Edits to an antibody Fv against a paired amphipathic helix protein

The target is Paired amphipathic helix from Agaricineae, possibly a single domain of it: MLHLNRDEAVSFVDNVRYSFEQDPGKYDRFLDIMKDLKANVIDPGDVIVQIAALFNGHPSLAREFNAFLPPGYRLHPTGEGPSSCIILYTPEGNTVYPRDYARRGSRS

The starting antibody Fv, numbered sequentially along each chain: VH: QVQLQESGPGLVKPSQTLSLTCSFSGFSLTDSITQVGWIRQPSGKGLEWLAHIDYRGSKTYNPSLKSRLTISKDTSKNQVSLKITSVTAADTAVYFCARSYYFLDFIDSWGQGTLVTVSS VL: DIQMTQSTSSLSASVGDRVTITCRASQSIGKNLNWYQQKPGKAVKLLIYWADYLDSGVPSRFSGSGSGTDYTLTISSLQQEDFATYFCQQELSDSQTFGQGTKLEIK

All structures and binding effects described here are computed predictions, and none comes from an experiment.

1. Would light-chain Glu91→Asp make binding weaker or stronger than in the starting design? Stronger, by prediction. Both versions of this CDR-L3 residue form a salt bridge and a backbone hydrogen bond with target Lys38, though only glutamate also packs against it. The shorter acid may hold the charge pair in a more comfortable geometry. This candidate becomes the template, the best design so far, on which further edits are made.

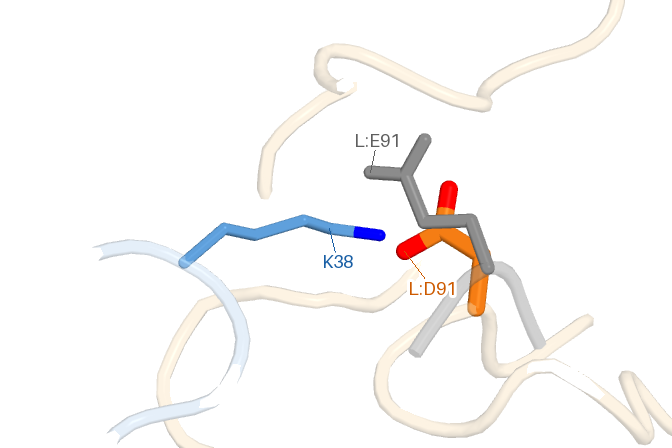
Light-chain Glu91→Asp beside target Lys38, with the old side chain in gray, the new one in orange and the target in blue. Each close-up shows one of several predicted models, with close polar atoms joined by dashes; the text counts only contacts that most of the models share.

2. Is light-chain Lys31→Asn a gain, a loss or a wash? A predicted gain. The CDR-L1 lysine only grazes target Met1, and asparagine has no lasting contact. Elsewhere, light-chain Trp50 gains packing against target Arg6 while heavy-chain Asp108 loses it, and light-chain Tyr53 adds a hydrogen bond to the backbone of target Leu4. Removing a positive charge may suit a site rich in lysine and arginine. Asn31 joins Asp91 in the template.

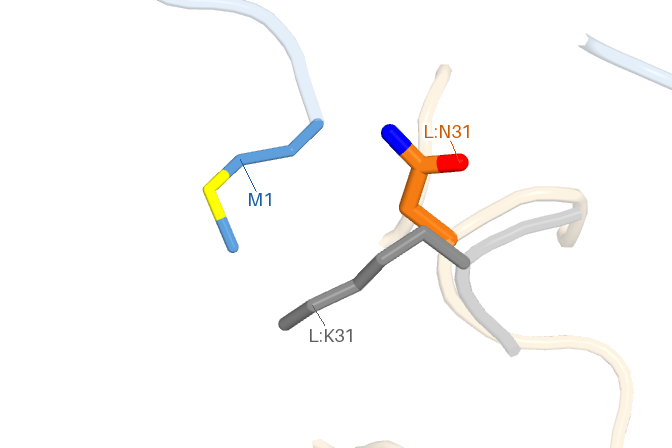
Light-chain Lys31→Asn, shown with target Met1.

3. Does heavy-chain Phe103→Val give the target a stronger partner than the template? No, a weaker one is predicted. The phenylalanine in CDR-H3 lies against target Val13, Leu31, Met34 and Lys35, whereas valine reaches only the last two. The smaller side chain probably leaves this hydrophobic patch underfilled, despite new packing by heavy-chain Leu104 and Asp108. The template keeps Phe103.

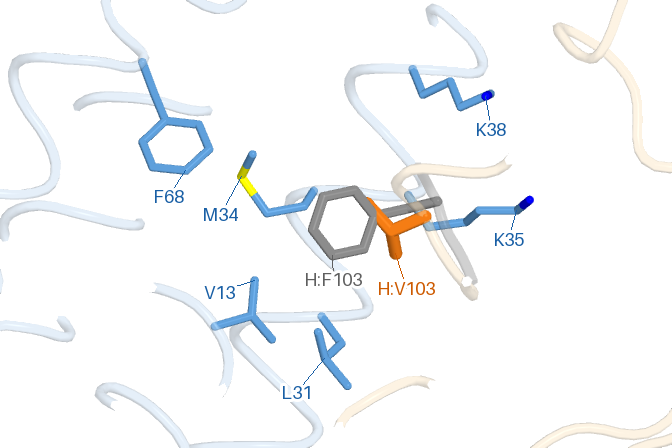
Heavy-chain Phe103→Val among target Val13, Leu31, Met34 and Lys35.

4. Does heavy-chain Phe103→Gln affect binding? It seems to: predicted binding weakens sharply. The candidate yields no reliable model of the complex, so what replaces the ring's contacts is unknown. A polar amide is plausibly a poor match for target Val13, Leu31 and Met34. The edit is dropped.

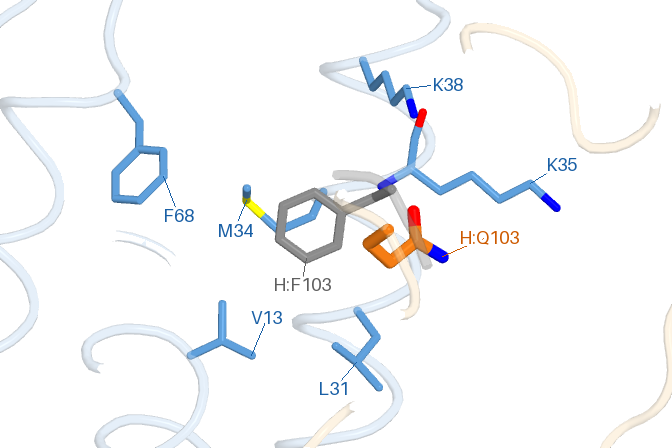
Heavy-chain Phe103→Gln, with target Val13, Leu31, Met34 and Lys35.

5. True or false: light-chain Trp50→Asp would boost affinity. False; computed affinity falls steeply. The CDR-L2 tryptophan rests against target Leu2, Asn5 and Arg6, while aspartate holds on to nothing. Light-chain Tyr53 and Asp91 each lose a hydrogen bond, and heavy-chain Asp105 switches its salt bridge from target Lys38 to Lys35. A negative charge apparently cannot replace the broad ring, even near an arginine. Trp50 stays.

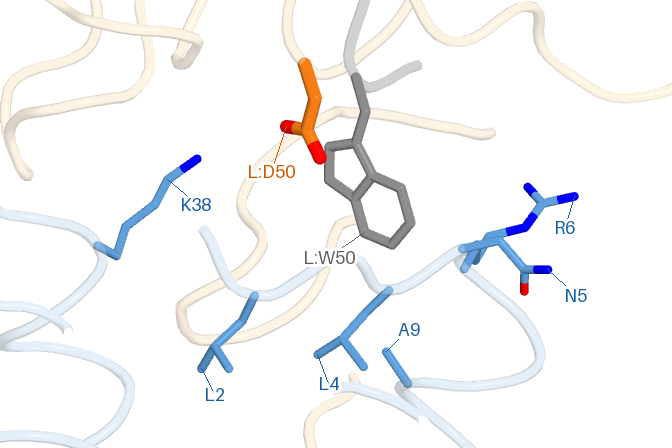
Light-chain Trp50→Asp, with target Leu2, Asn5, Arg6 and Lys38.

6. Is heavy-chain Tyr55→His together with light-chain Trp50→Asp an improvement over the template? No, it is a predicted step backward. Tyr55 in CDR-H2 hydrogen-bonds to target Asp28 and leans on Leu31; histidine merely brushes Leu31. Asp50 trades the tryptophan's packing for faint contact with target His3 and Leu4. The loss is milder than with Trp50→Asp alone, so histidine may soften it, though the contacts do not clearly show how. Neither edit is kept.

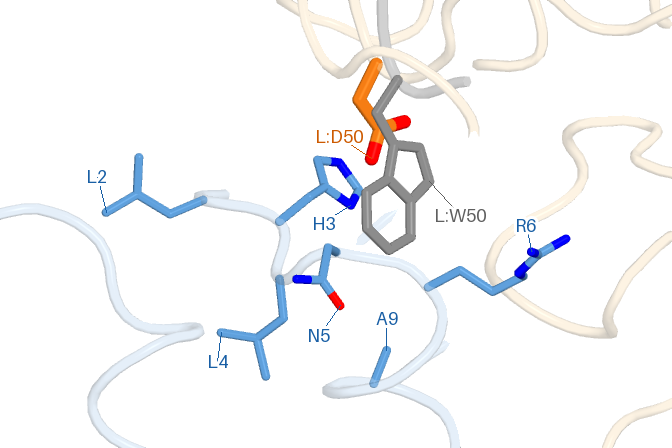
Light-chain Trp50→Asp, with target Leu2, His3, Leu4, Asn5 and Arg6.

7. Would a candidate with light-chain Tyr49→Phe and Asp55→Thr bind more weakly or more strongly than the template? Far more weakly, the prediction says. In the template, framework Tyr49 lies against target Arg6 and hydrogen-bonds to its backbone, while Asp55 in CDR-L2 pairs with its charge. The edits remove both the hydroxyl and the acid, which may loosen the hold on Arg6. The modelled arrangement is too uncertain to confirm this, and neither edit can be blamed alone. Both are discarded.

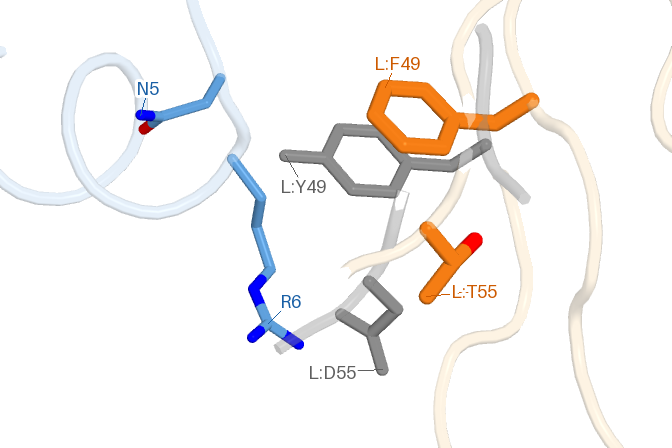
Light-chain Tyr49→Phe and Asp55→Thr, with target Asn5 and Arg6.

8. A quick check on light-chain Tyr49→Ala: gain, loss or wash? A large predicted loss. Alanine gives up both the packing and the backbone hydrogen bond at target Arg6, and light-chain Tyr53 loses its bonds to the backbone of target Leu2 and Leu4. Tyr49 therefore seems to help position the target's N-terminal stretch, and it remains in the template.

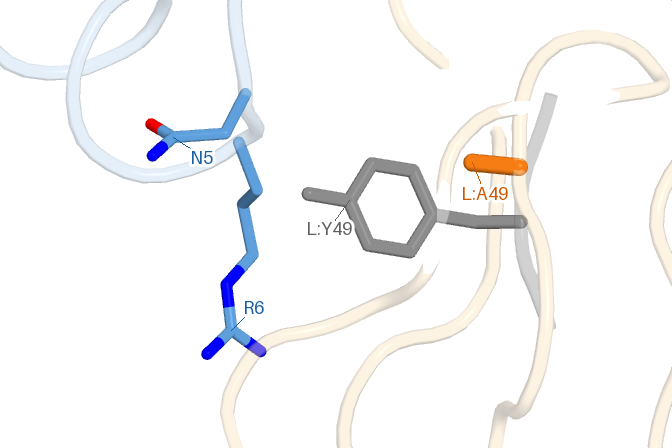
Light-chain Tyr49→Ala, shown with target Asn5 and Arg6.

9. Could heavy-chain Tyr102→Lys give the target a stronger partner? No, a much weaker one is expected. The CDR-H3 tyrosine covers target Leu31 and Lys35, but lysine finds no stable contact. Lost ring packing, perhaps worsened by a positive charge near Lys35, probably outweighs the backbone hydrogen bond that heavy-chain Phe103 gains with target Lys38. The template is unchanged.

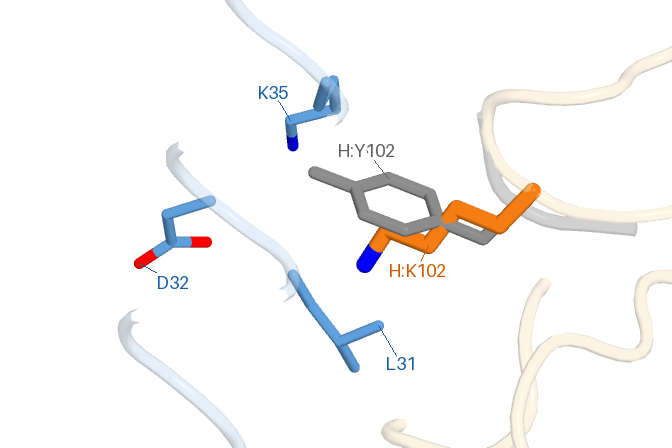
Heavy-chain Tyr102→Lys, with target Leu31, Asp32 and Lys35.

10. Does light-chain Leu92→Tyr change how well the antibody binds? It seems to: modelled binding weakens. The CDR-L3 leucine only skims target Lys38 and Asn40, whereas tyrosine makes a hydrogen bond to Asn40. The contacts do not explain the loss, which shows that an added hydrogen bond need not help. Leu92 is retained.

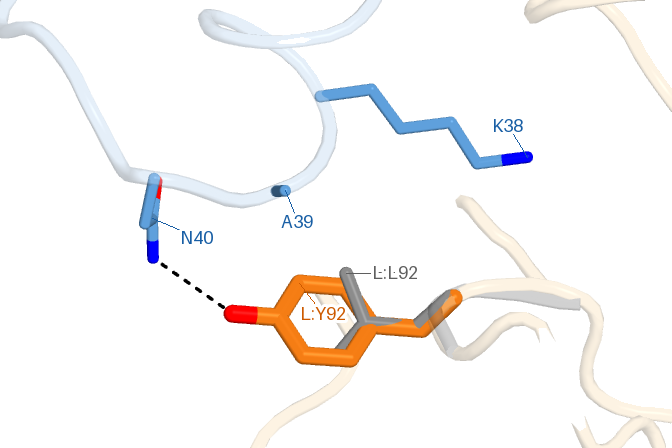
Light-chain Leu92→Tyr beside target Lys38, Ala39 and Asn40.

11. True or false: light-chain Tyr53→Asn would raise affinity. False; predicted affinity stays about level. The CDR-L2 tyrosine hydrogen-bonds to the backbone of target Leu2 and Leu4 and sits against Leu4 and Asn5, while asparagine makes only glancing contact with the latter two. These contacts with a possibly flexible terminal loop may be worth less than they look. The template keeps Tyr53.

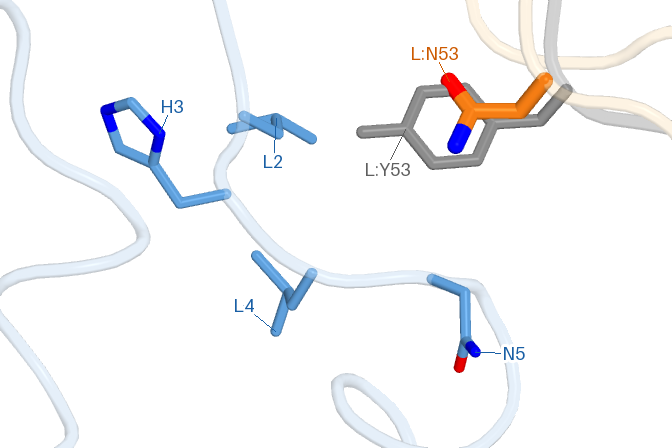
Light-chain Tyr53→Asn beside target Leu2, His3, Leu4 and Asn5.

12. Is heavy-chain Ile33→Pro with light-chain Asn32→Arg an improvement? No, predicted binding takes a step backward. Proline in CDR-H1 preserves isoleucine's contacts with target Val13 and Leu31. In CDR-L1, asparagine hardly reaches target Lys38, whereas arginine presses against it, bringing two positive charges together. Heavy-chain Phe103 and light-chain Trp50 also lose some packing. Repulsion is a plausible cause, but so is proline's constraint on the backbone, and this candidate cannot separate them. Neither edit carries forward.

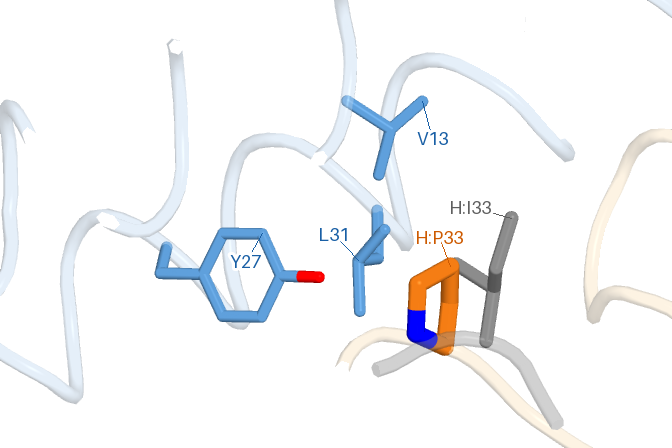
Heavy-chain Ile33→Pro, with target Val13, Tyr27 and Leu31.

13. Would heavy-chain Phe103→Met make binding weaker or stronger? Much weaker, as computed. Methionine keeps contact with target Leu31, Met34 and Lys35 but misses Val13, and heavy-chain Leu104 comes away from target Ala9. New polar contacts from heavy-chain Tyr102 and Asp105 do not make up the difference. Since the smaller valine fares less badly, size alone is no explanation; the position seems to favor the ring's flat, rigid shape. Phe103 stays.

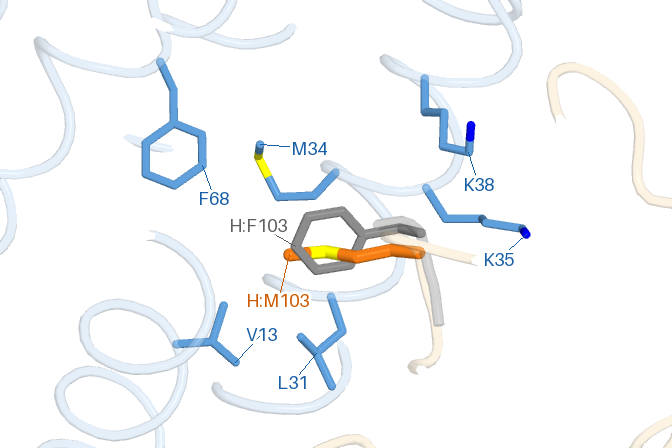
Heavy-chain Phe103→Met among target Val13, Leu31, Met34 and Lys35.

14. What about heavy-chain Ser58→Asp: gain, loss or wash? A wash, by prediction. Neither side chain at this CDR-H2 position keeps in touch with the target, which probably explains the tolerance. Heavy-chain Tyr55 gains packing with target Tyr27, and heavy-chain Phe103 a backbone hydrogen bond to target Lys38, without evident benefit. The edit is left out.

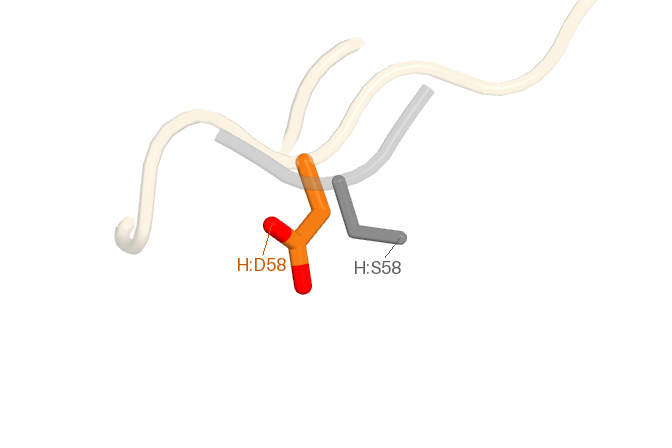
Heavy-chain Ser58→Asp, with no target residue near enough to draw.

15. Do heavy-chain Thr30→Asn and Tyr55→Trp give the target a stronger partner than the template? Yes, a stronger one is predicted. Asn30 in CDR-H1 loses threonine's backbone hydrogen bond with target Arg17. Trp55 still rests on target Leu31 but lacks tyrosine's hydrogen bond to Asp28, and heavy-chain Arg56 loses a salt bridge with target Asp32. These losses do not explain the gain. The larger ring might cover Leu31 better, but neither edit can be credited separately. Both enter the template.

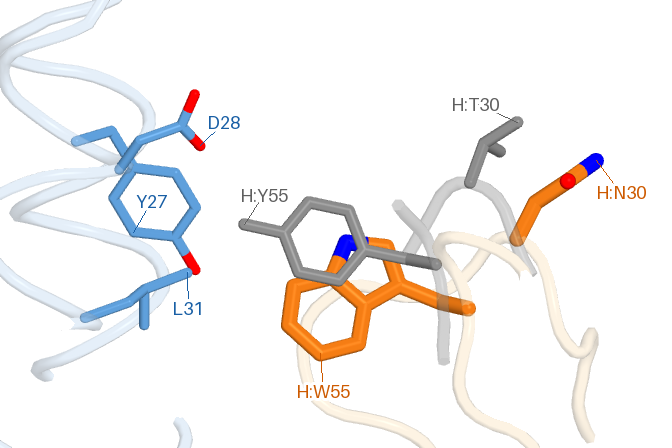
Heavy-chain Tyr55→Trp and Thr30→Asn, with target Tyr27, Asp28 and Leu31.

Which design comes out best overall? Candidate 15, which carries light-chain Glu91→Asp and Lys31→Asn plus heavy-chain Thr30→Asn and Tyr55→Trp. It is predicted to bind far better than the start, and its interface is modelled with confidence.

Its sequence is: VH: QVQLQESGPGLVKPSQTLSLTCSFSGFSLNDSITQVGWIRQPSGKGLEWLAHIDWRGSKTYNPSLKSRLTISKDTSKNQVSLKITSVTAADTAVYFCARSYYFLDFIDSWGQGTLVTVSS VL: DIQMTQSTSSLSASVGDRVTITCRASQSIGNNLNWYQQKPGKAVKLLIYWADYLDSGVPSRFSGSGSGTDYTLTISSLQQEDFATYFCQQDLSDSQTFGQGTKLEIK

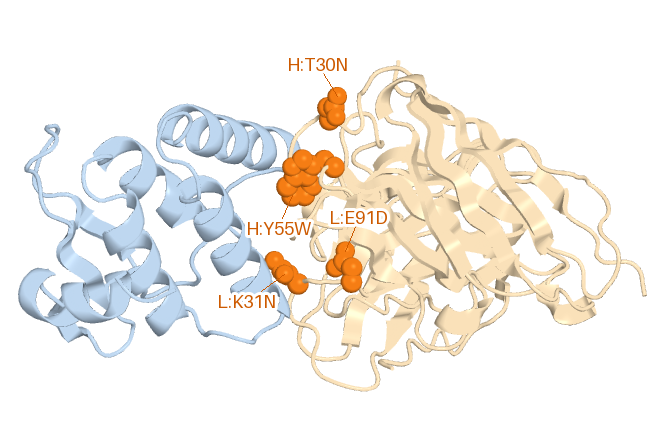
The whole final complex, with the target in pale blue, the binder in pale orange and side chains that differ from the start as orange spheres.

What does this target want from a binder? The predictions favor aromatic rings on the helical surface formed by target Val13, Leu31, Met34 and Lys35, especially heavy-chain Phe103 and Tyr102. Heavy-chain Trp55 also meets this patch, though it is supported only in combination with Asn30.

Around target Arg6, they favor the rings of light-chain Tyr49 and Trp50, with heavy-chain Asp108 supplying a salt bridge. At target Lys38 they prefer the shorter acid, aspartate, at light-chain 91, and at light-chain 31 they prefer neutral asparagine to lysine. Light-chain 53 and heavy-chain 58 each tolerate the one substitution tried.

The predictions argue against replacing heavy-chain Tyr102 or Phe103, or light-chain Tyr49 or Trp50, with the small, flexible or charged side chains tried here, and against tyrosine at light-chain 92. Less directly, paired edits caution against stripping the hydroxyl and acid from light-chain Tyr49 and Asp55 together, or placing a positive charge beside target Lys38.